This site asks a binder to cover a loop that offers little hydrophobic surface, mainly a proline and an alanine, while also satisfying exposed backbone groups and several aspartates. A tryptophan and two basic residues border the loop, so charge has to be matched locally. The target is a bacterial dTDP-4-dehydrorhamnose 3,5-epimerase, and the binder is a helical miniprotein of 70 residues.

Target sequence: MDVIALDIPEVKIITPRRFSDDRGFFSESYNARAFKAAGVEVDFVQDNHSYSARKGTVRGLHFQAPPHAQSKLVRVLRGSIIDVAVDARKASPTFGKWVKAELSAENGKQIFVPKGFLHGFLTLEPDTEVAYKVDAFYDGASDGSVKWNDPDLAIDWGVDDDEASLSDKDAKAQSWRDFKSPF

Starting binder: QNFFSSSGLSSAEREEIRRILSEMLRTVMELKAELKARKISSPADEQRREEILEFLKAIKRELQALIREM

A model of the two together, with the target as the first chain:
Amino acid sequence: MDVIALDIPEVKIITPRRFSDDRGFFSESYNARAFKAAGVEVDFVQDNHSYSARKGTVRGLHFQAPPHAQSKLVRVLRGSIIDVAVDARKASPTFGKWVKAELSAENGKQIFVPKGFLHGFLTLEPDTEVAYKVDAFYDGASDGSVKWNDPDLAIDWGVDDDEASLSDKDAKAQSWRDFKSPF
Amino acid sequence: QNFFSSSGLSSAEREEIRRILSEMLRTVMELKAELKARKISSPADEQRREEILEFLKAIKRELQALIREM
């Protein structure tokens, strides 16, 4: 199992080993002991699955406020994404900074996004399927968002904005300047 | 090597430059949105629009890179 800390080191890329033969591969896509040893020491309680038909589908940037804050462990079942985490912790030296990674079914990479980060992704292929674990249940009253292409965040998604498709909610999300972080 | 970190600029000067670059990026994004929304019925005007959009796209990319260096 390979573990890499990103430029904001609380965000980690984890690549579980794959055991390959003529049939394909086997992988322990999550193992609580191994992931705890890698620095992912949370109790996941809910798994989510998304399907996005179109390339350039954006979901995010999302969070849940305390006491319903979520850590996320994200992997791709089919296709590929750019996954982005934004540091929303007000006391952090990297507040308002972001990191990204390309995750795909082929590369087997997973991203761990701790509580206090905004999260989003953009699909690089059609028919992309994303699965992720969270350590707190969905709570609609705590659910919040910030605009994915905010110019103060200046996230480089690797594509032009007109190549993206978003829900109305995500497209109308508040600006970073207007965001009062609960973290 | 990041130019801005090697230039001797103070933290305050770097933050001011970042703010200015972010305002420029906001303007570019607004111009792109307005131009894309404009109704155009002429093939020549459509070609001109595409040329301007490609130019703004390149500027946007450069602004994002500079902001990242702050």

All structures and binding outcomes here are computed rather than measured. In the starting model, binder helix 2 runs across target P151 and D152 and presents K32 and K36 to the target's acidic D160–D162 patch. Helix 3 reaches from that patch past target A154 to W98. Each variant changes binder residues in the reference, which is the best design so far and initially the starting binder.

## Variant 1: positions 22 and 29

The binder is changed by S22→R and M29→R, and a large impairment of binding is predicted. In the reference, these helix 2 residues face the target loop: S22 hydrogen-bonds to the backbone of P151 and touches D152, while M29 rests on N149. The variant cannot be placed reliably on the target. Two long, charged side chains may crowd this close approach, though their effects cannot be separated.

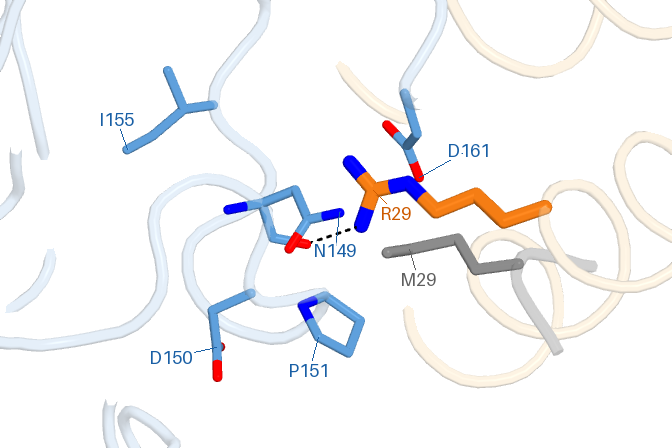
M29→R is shown near target N149, P151 and D161, with the old side chain gray, the new one orange and target residues blue. Each close-up shows one of several predicted models, with close polar atoms joined by dashes; the text goes by what most predictions agree on, which may be fewer bonds.

## Variant 2: position 68

With R68→N, the binder is predicted to hold the target more firmly. Near the end of helix 3, arginine simply lies against target W98. Asparagine keeps that contact and adds hydrogen bonds to W98 and the backbone of target A154. Its short amide, both donor and acceptor, appears well sized to link the two. This variant becomes the reference.

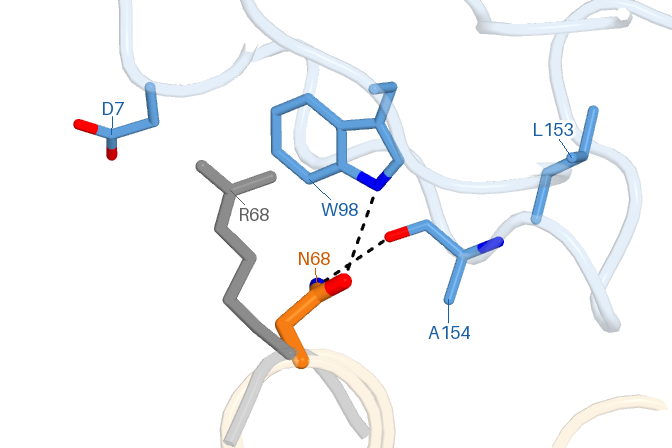
R68→N is shown with target W98, L153 and A154.

## Variant 3: positions 23 and 26

Modelling indicates that E23→N with R26→D greatly weakens the interface. On reference helix 2, E23 forms a salt bridge with target R177, while R26 lies against P151 and R177 and pairs with D152. No dependable arrangement emerges for the variant. Both charge pairs are presumably lost, and an aspartate at 26 may repel target D152.

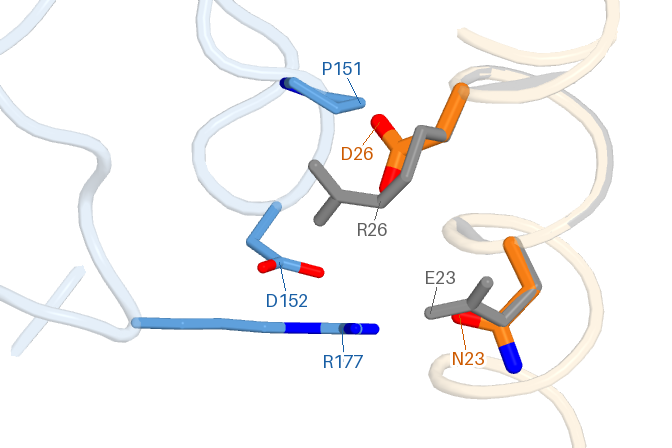
E23→N and R26→D are overlaid on the reference pose beside target P151, D152 and R177.

## Variant 4: positions 25 and 36

The L25→Y and K36→I changes on helix 2 seem to hurt predicted binding. Tyrosine meets target P151 as leucine does, but isoleucine gives up the lysine's packing and salt bridge with target D162. That loss is a plausible cause, although the larger ring at 25 may contribute. A new pairing of binder K60 with target D160 does not compensate.

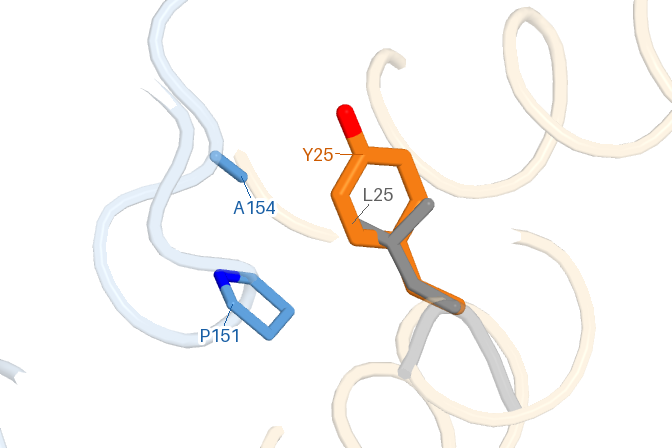
L25→Y is shown with target P151 and A154.

## Variant 5: position 5

With the reference as the baseline, S5→A leaves predicted affinity about the same. Position 5 lies on helix 1, and neither side chain makes a lasting contact with the target. The change is not carried forward.

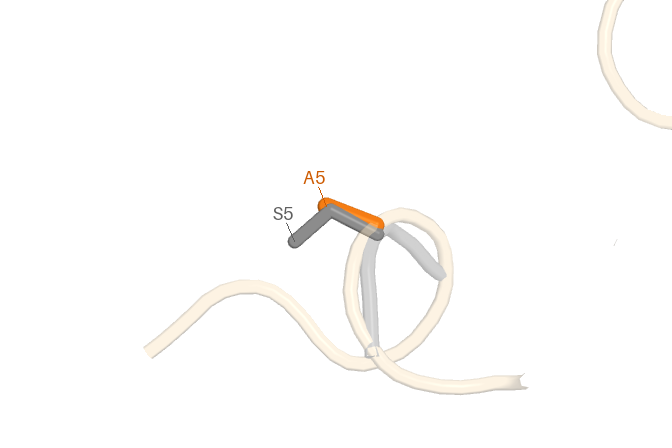
S5→A is shown, with no target residue near enough to draw.

## Variant 6: positions 60 and 67

The computed ranking places K60→E with I67→Q far below the reference. On helix 3, glutamate replaces a salt bridge to target D161 with a close approach of two negative charges, and binder K36 also stops packing against target D162. Glutamine at 67 keeps the contact with target A154 and adds a hydrogen bond to the P151 backbone. The charge reversal is therefore the likelier cause, though it is not tested alone.

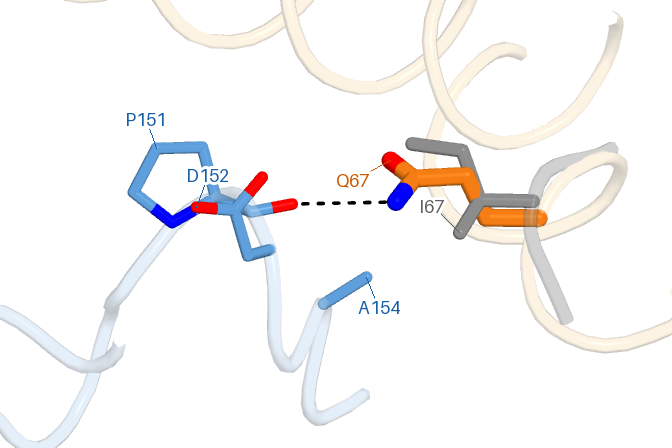
I67→Q is shown with target P151, D152 and A154.

## Variant 7: positions 22 and 26

Helix 2 is changed by S22→Y and R26→M, and predicted binding suffers severely. The reference has S22 against target D152 and R26 paired with the same aspartate. The variant yields no trustworthy complex, so its contacts are unknown. Tyrosine may be too bulky at 22, and methionine keeps much of the arginine's reach but none of its charge.

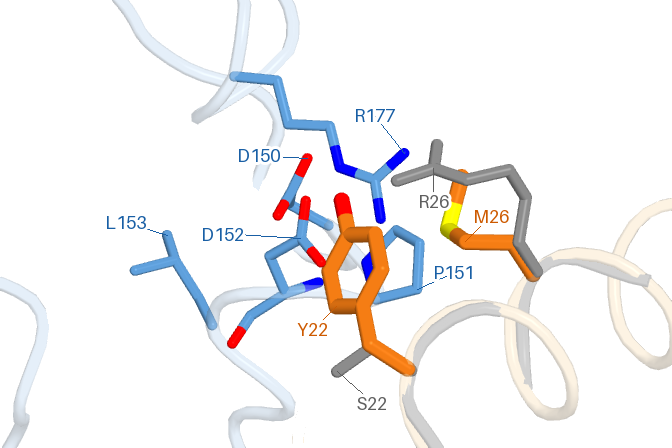
S22→Y and R26→M are overlaid on the reference pose near target P151, D152 and R177.

## Variant 8: position 57

With K57→N, the binder is expected to hold the target less firmly. Lysine on helix 3 lies against target D160. Asparagine keeps that contact and adds a hydrogen bond, but binder K32 loses its salt bridge to D160. A neutral hydrogen bond seems a poor exchange for positive charge beside clustered carboxylates.

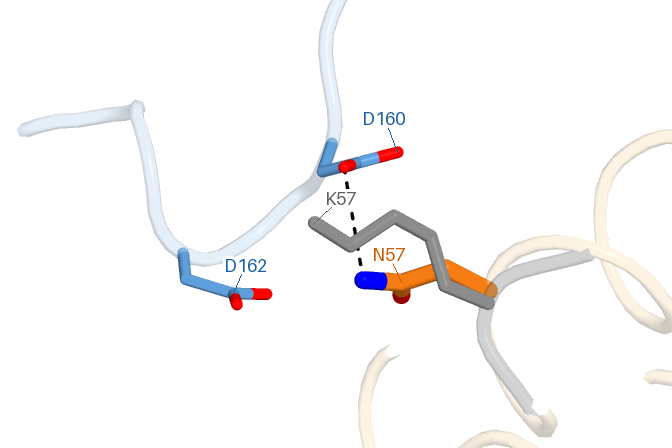
K57→N is shown with target D160 and D162.

## Variant 9: position 64

In the model, Q64→F weakens the interface. Glutamine on helix 3 hydrogen-bonds to the backbone of target I155, whereas phenylalanine rests on A154. Elsewhere, binder N68 loses its hydrogen bond and packing with target W98, and binder S22 loses its packing against D152. The rigid ring may disturb how the binder seats, at a cost to contacts beyond its own.

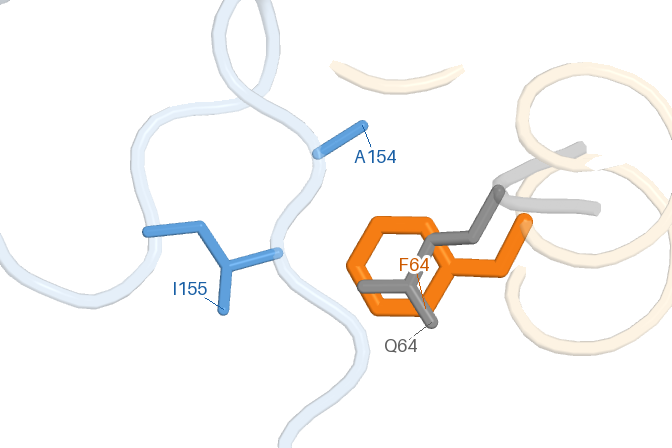
Q64→F is shown with target A154 and I155.

## Variant 10: positions 26 and 68

The R26→I and N68→V changes appear to hurt predicted binding badly. Isoleucine still touches target P151 but lacks the arginine's salt bridge to D152 and contact with R177. Valine still touches target W98 but cannot make the asparagine's hydrogen bonds. Binder M29 and Q64 also lose loop contacts, while S22 gains a hydrogen bond to target D152. Nonpolar packing alone seems insufficient at one or both changed positions.

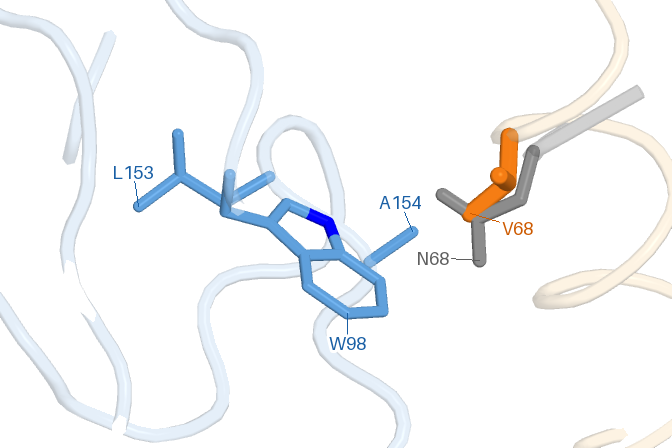
N68→V is shown with target W98, L153 and A154.

## Variant 11: positions 23 and 57

Relative to the reference, E23→D with K57→R raises predicted affinity. The shorter acid at 23 preserves the salt bridge with target R177. Arginine at 57 keeps the lysine's packing against target D160 and adds salt bridges to D160 and D162, and binder K32 gains one to D162. The broad guanidinium group plausibly suits neighbouring carboxylates, although neither change is isolated. Both enter the reference.

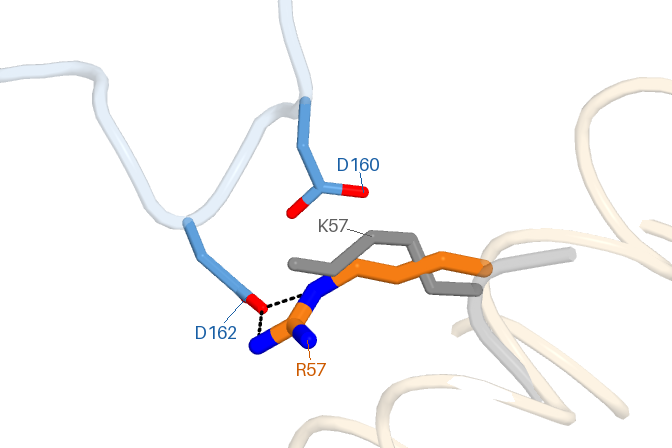
K57→R is shown with target D160 and D162.

## Variant 12: positions 29 and 32

The prediction for M29→E with K32→E falls far below the reference. On reference helix 2, M29 covers target N149 and P151, and K32 bridges to D160 and D162. The variant has no well-defined placement on the target. Repulsion between the added carboxylates and the acidic patch is a reasonable explanation, perhaps compounded by lost methionine packing.

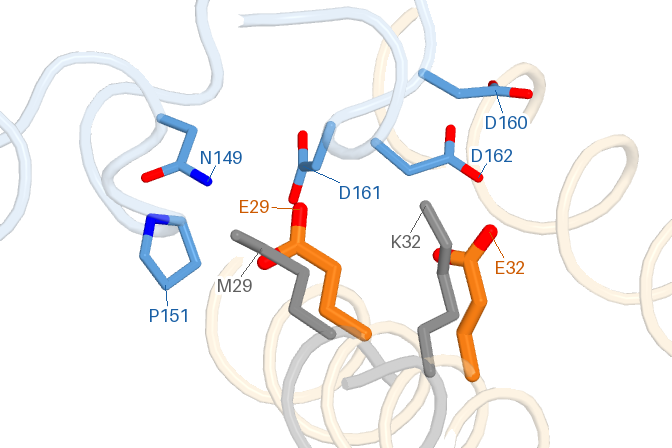
M29→E and K32→E are shown with target N149, P151 and D160–D162.

## Variant 13: positions 22 and 64

The binder is changed by S22→A and Q64→R, and the predicted result is enhanced binding. Alanine stays against target D152 but gives up the serine's hydrogen bonds to D152 and the P151 backbone. Arginine exchanges the glutamine's bond to the target I155 backbone for packing against A154. These contacts do not readily explain the gain, though a flexible arginine may fit where phenylalanine does not. Both changes are carried forward.

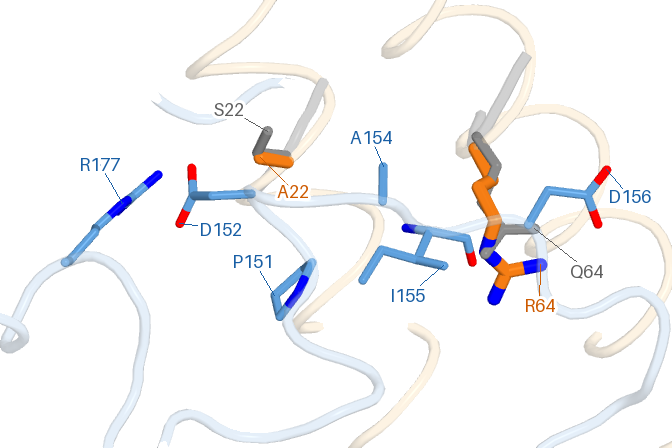
S22→A and Q64→R are shown with target P151, D152, A154 and I155.

## Variant 14: positions 23 and 68

With D23→Y and N68→T, the modelled binder holds the target much less firmly. Tyrosine loses the salt bridge to target R177 and finds no stable partner. Threonine only grazes target W98 and A154, where asparagine hydrogen-bonds to both, probably because its branched side chain has less reach. Each helix loses a polar attachment, and either loss could matter.

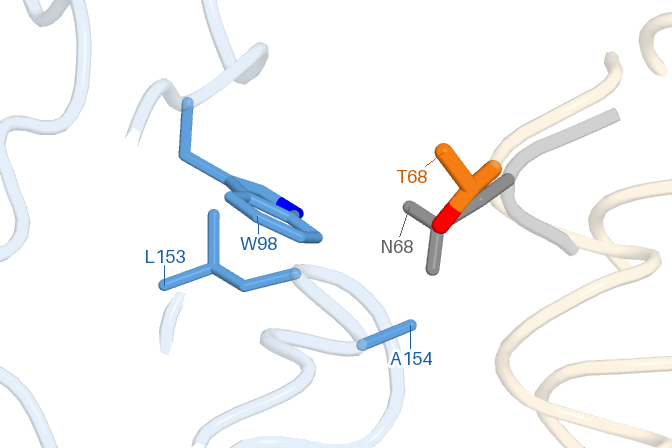
N68→T is shown with target W98, L153 and A154.

## Variant 15: positions 7 and 18

Modelling suggests that S7→M with R18→K leaves the interface about as strong as before. Position 7 on helix 1 has no persistent target contact in either form. On helix 2, lysine at 18 remains near the like charge of target K97 and lacks the arginine's hydrogen bond to the D152 backbone, which thus seems dispensable. Neither change is kept.

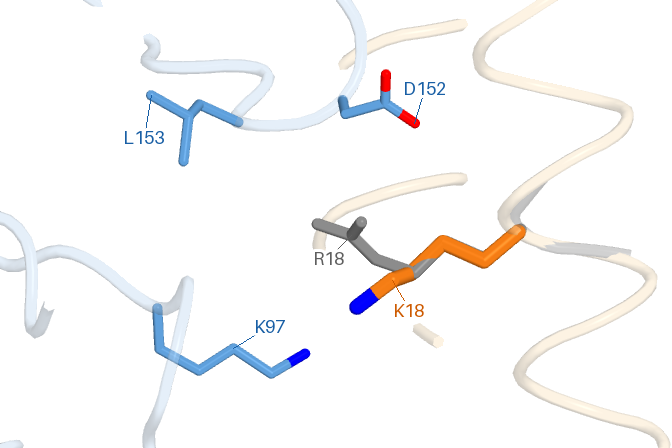
R18→K is shown with target K97, D152 and L153.

## Variant 16: position 47

The Q47→R change seems to do little for predicted binding. Although it lies on helix 3, neither residue engages the target, suggesting that added positive charge needs a partner within reach. The reference stands.

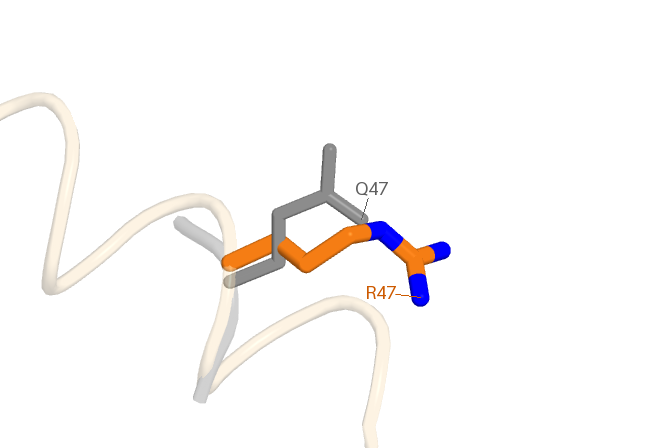
Q47→R is shown, with no target residue close enough to include.

## Variant 17: position 1

Against the reference, Q1→D keeps computed affinity near baseline. Neither glutamine nor aspartate at the binder's N-terminus makes a sustained target contact, and the change is not retained.

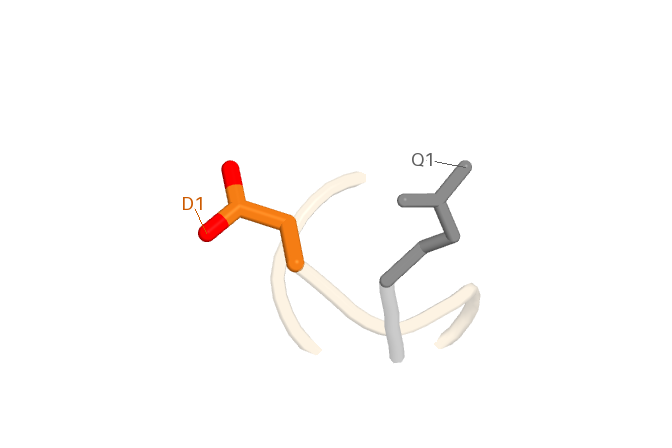
Q1→D is shown, with the target too distant to draw.

## Variant 18: positions 25 and 57

The calculation places L25→Q with R57→S below the reference. Glutamine keeps the leucine's contact with target P151 and adds a hydrogen bond to its backbone. Serine scarcely reaches target D160 and loses the arginine's salt bridge to D162. Binder K32 and K60 also release D160, which now pairs with binder R61 and lies near the like-charged E54. Disruption of this network probably outweighs the gains, including binder M29 settling against P151, but the change at 25 may share responsibility.

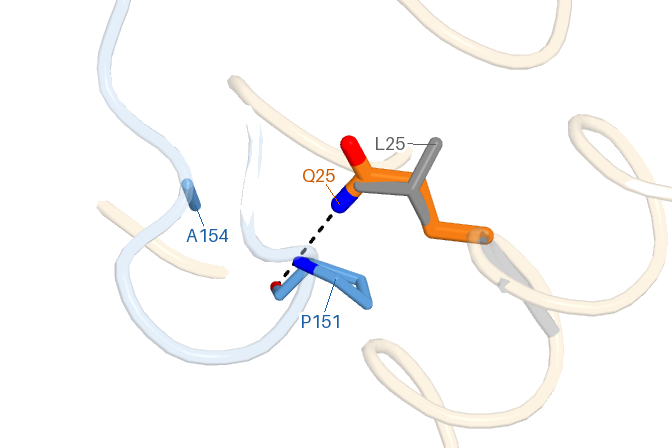
L25→Q is shown with target P151 and A154.

## The resulting design

The best design overall is variant 13, which carries S22→A, E23→D, K57→R, Q64→R and R68→N. Its predicted binding is far better than that of the start, and its interface is modelled with confidence.

Final binder: QNFFSSSGLSSAEREEIRRILADMLRTVMELKAELKARKISSPADEQRREEILEFLRAIKRELRALINEM

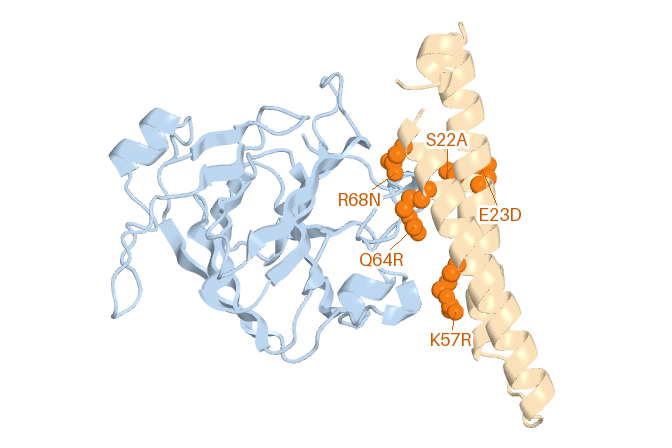
The final complex is shown with the target pale blue, the binder pale orange and side chains that differ from the start as orange spheres.

## What the target asks of a binder

The predictions favor long, positive side chains facing target D160–D162, supplied here by binder K32, K36, R57 and K60. Every variant that neutralizes or reverses one of these charges fares worse, although only position 57 is tested alone. Near the end of helix 3, they favor asparagine at 68, linking target W98 to the A154 backbone. This is the only improvement traced to a single change.

On helix 2, the favored arrangement has a small residue at 22 against target D152, an acid at 23 for R177, and arginine at 26 over P151. The evidence comes from paired changes, and R26 lacks its D152 salt bridge in the final model, so its value may not rest on that bond. Binder L25, M29 and I67 cover target P151, N149 and A154 respectively, while position 64 accommodates flexible glutamine or arginine. Positions 1, 5, 7 and 47 appear indifferent to the changes tried.

The predictions argue against acids facing the aspartate patch, bulk at 22, phenylalanine at 64, and variants that give up R26, N68 or the acid at 23. An added hydrogen bond is no assurance of a gain, particularly when charge pairs with the target's acidic patch are lost alongside it.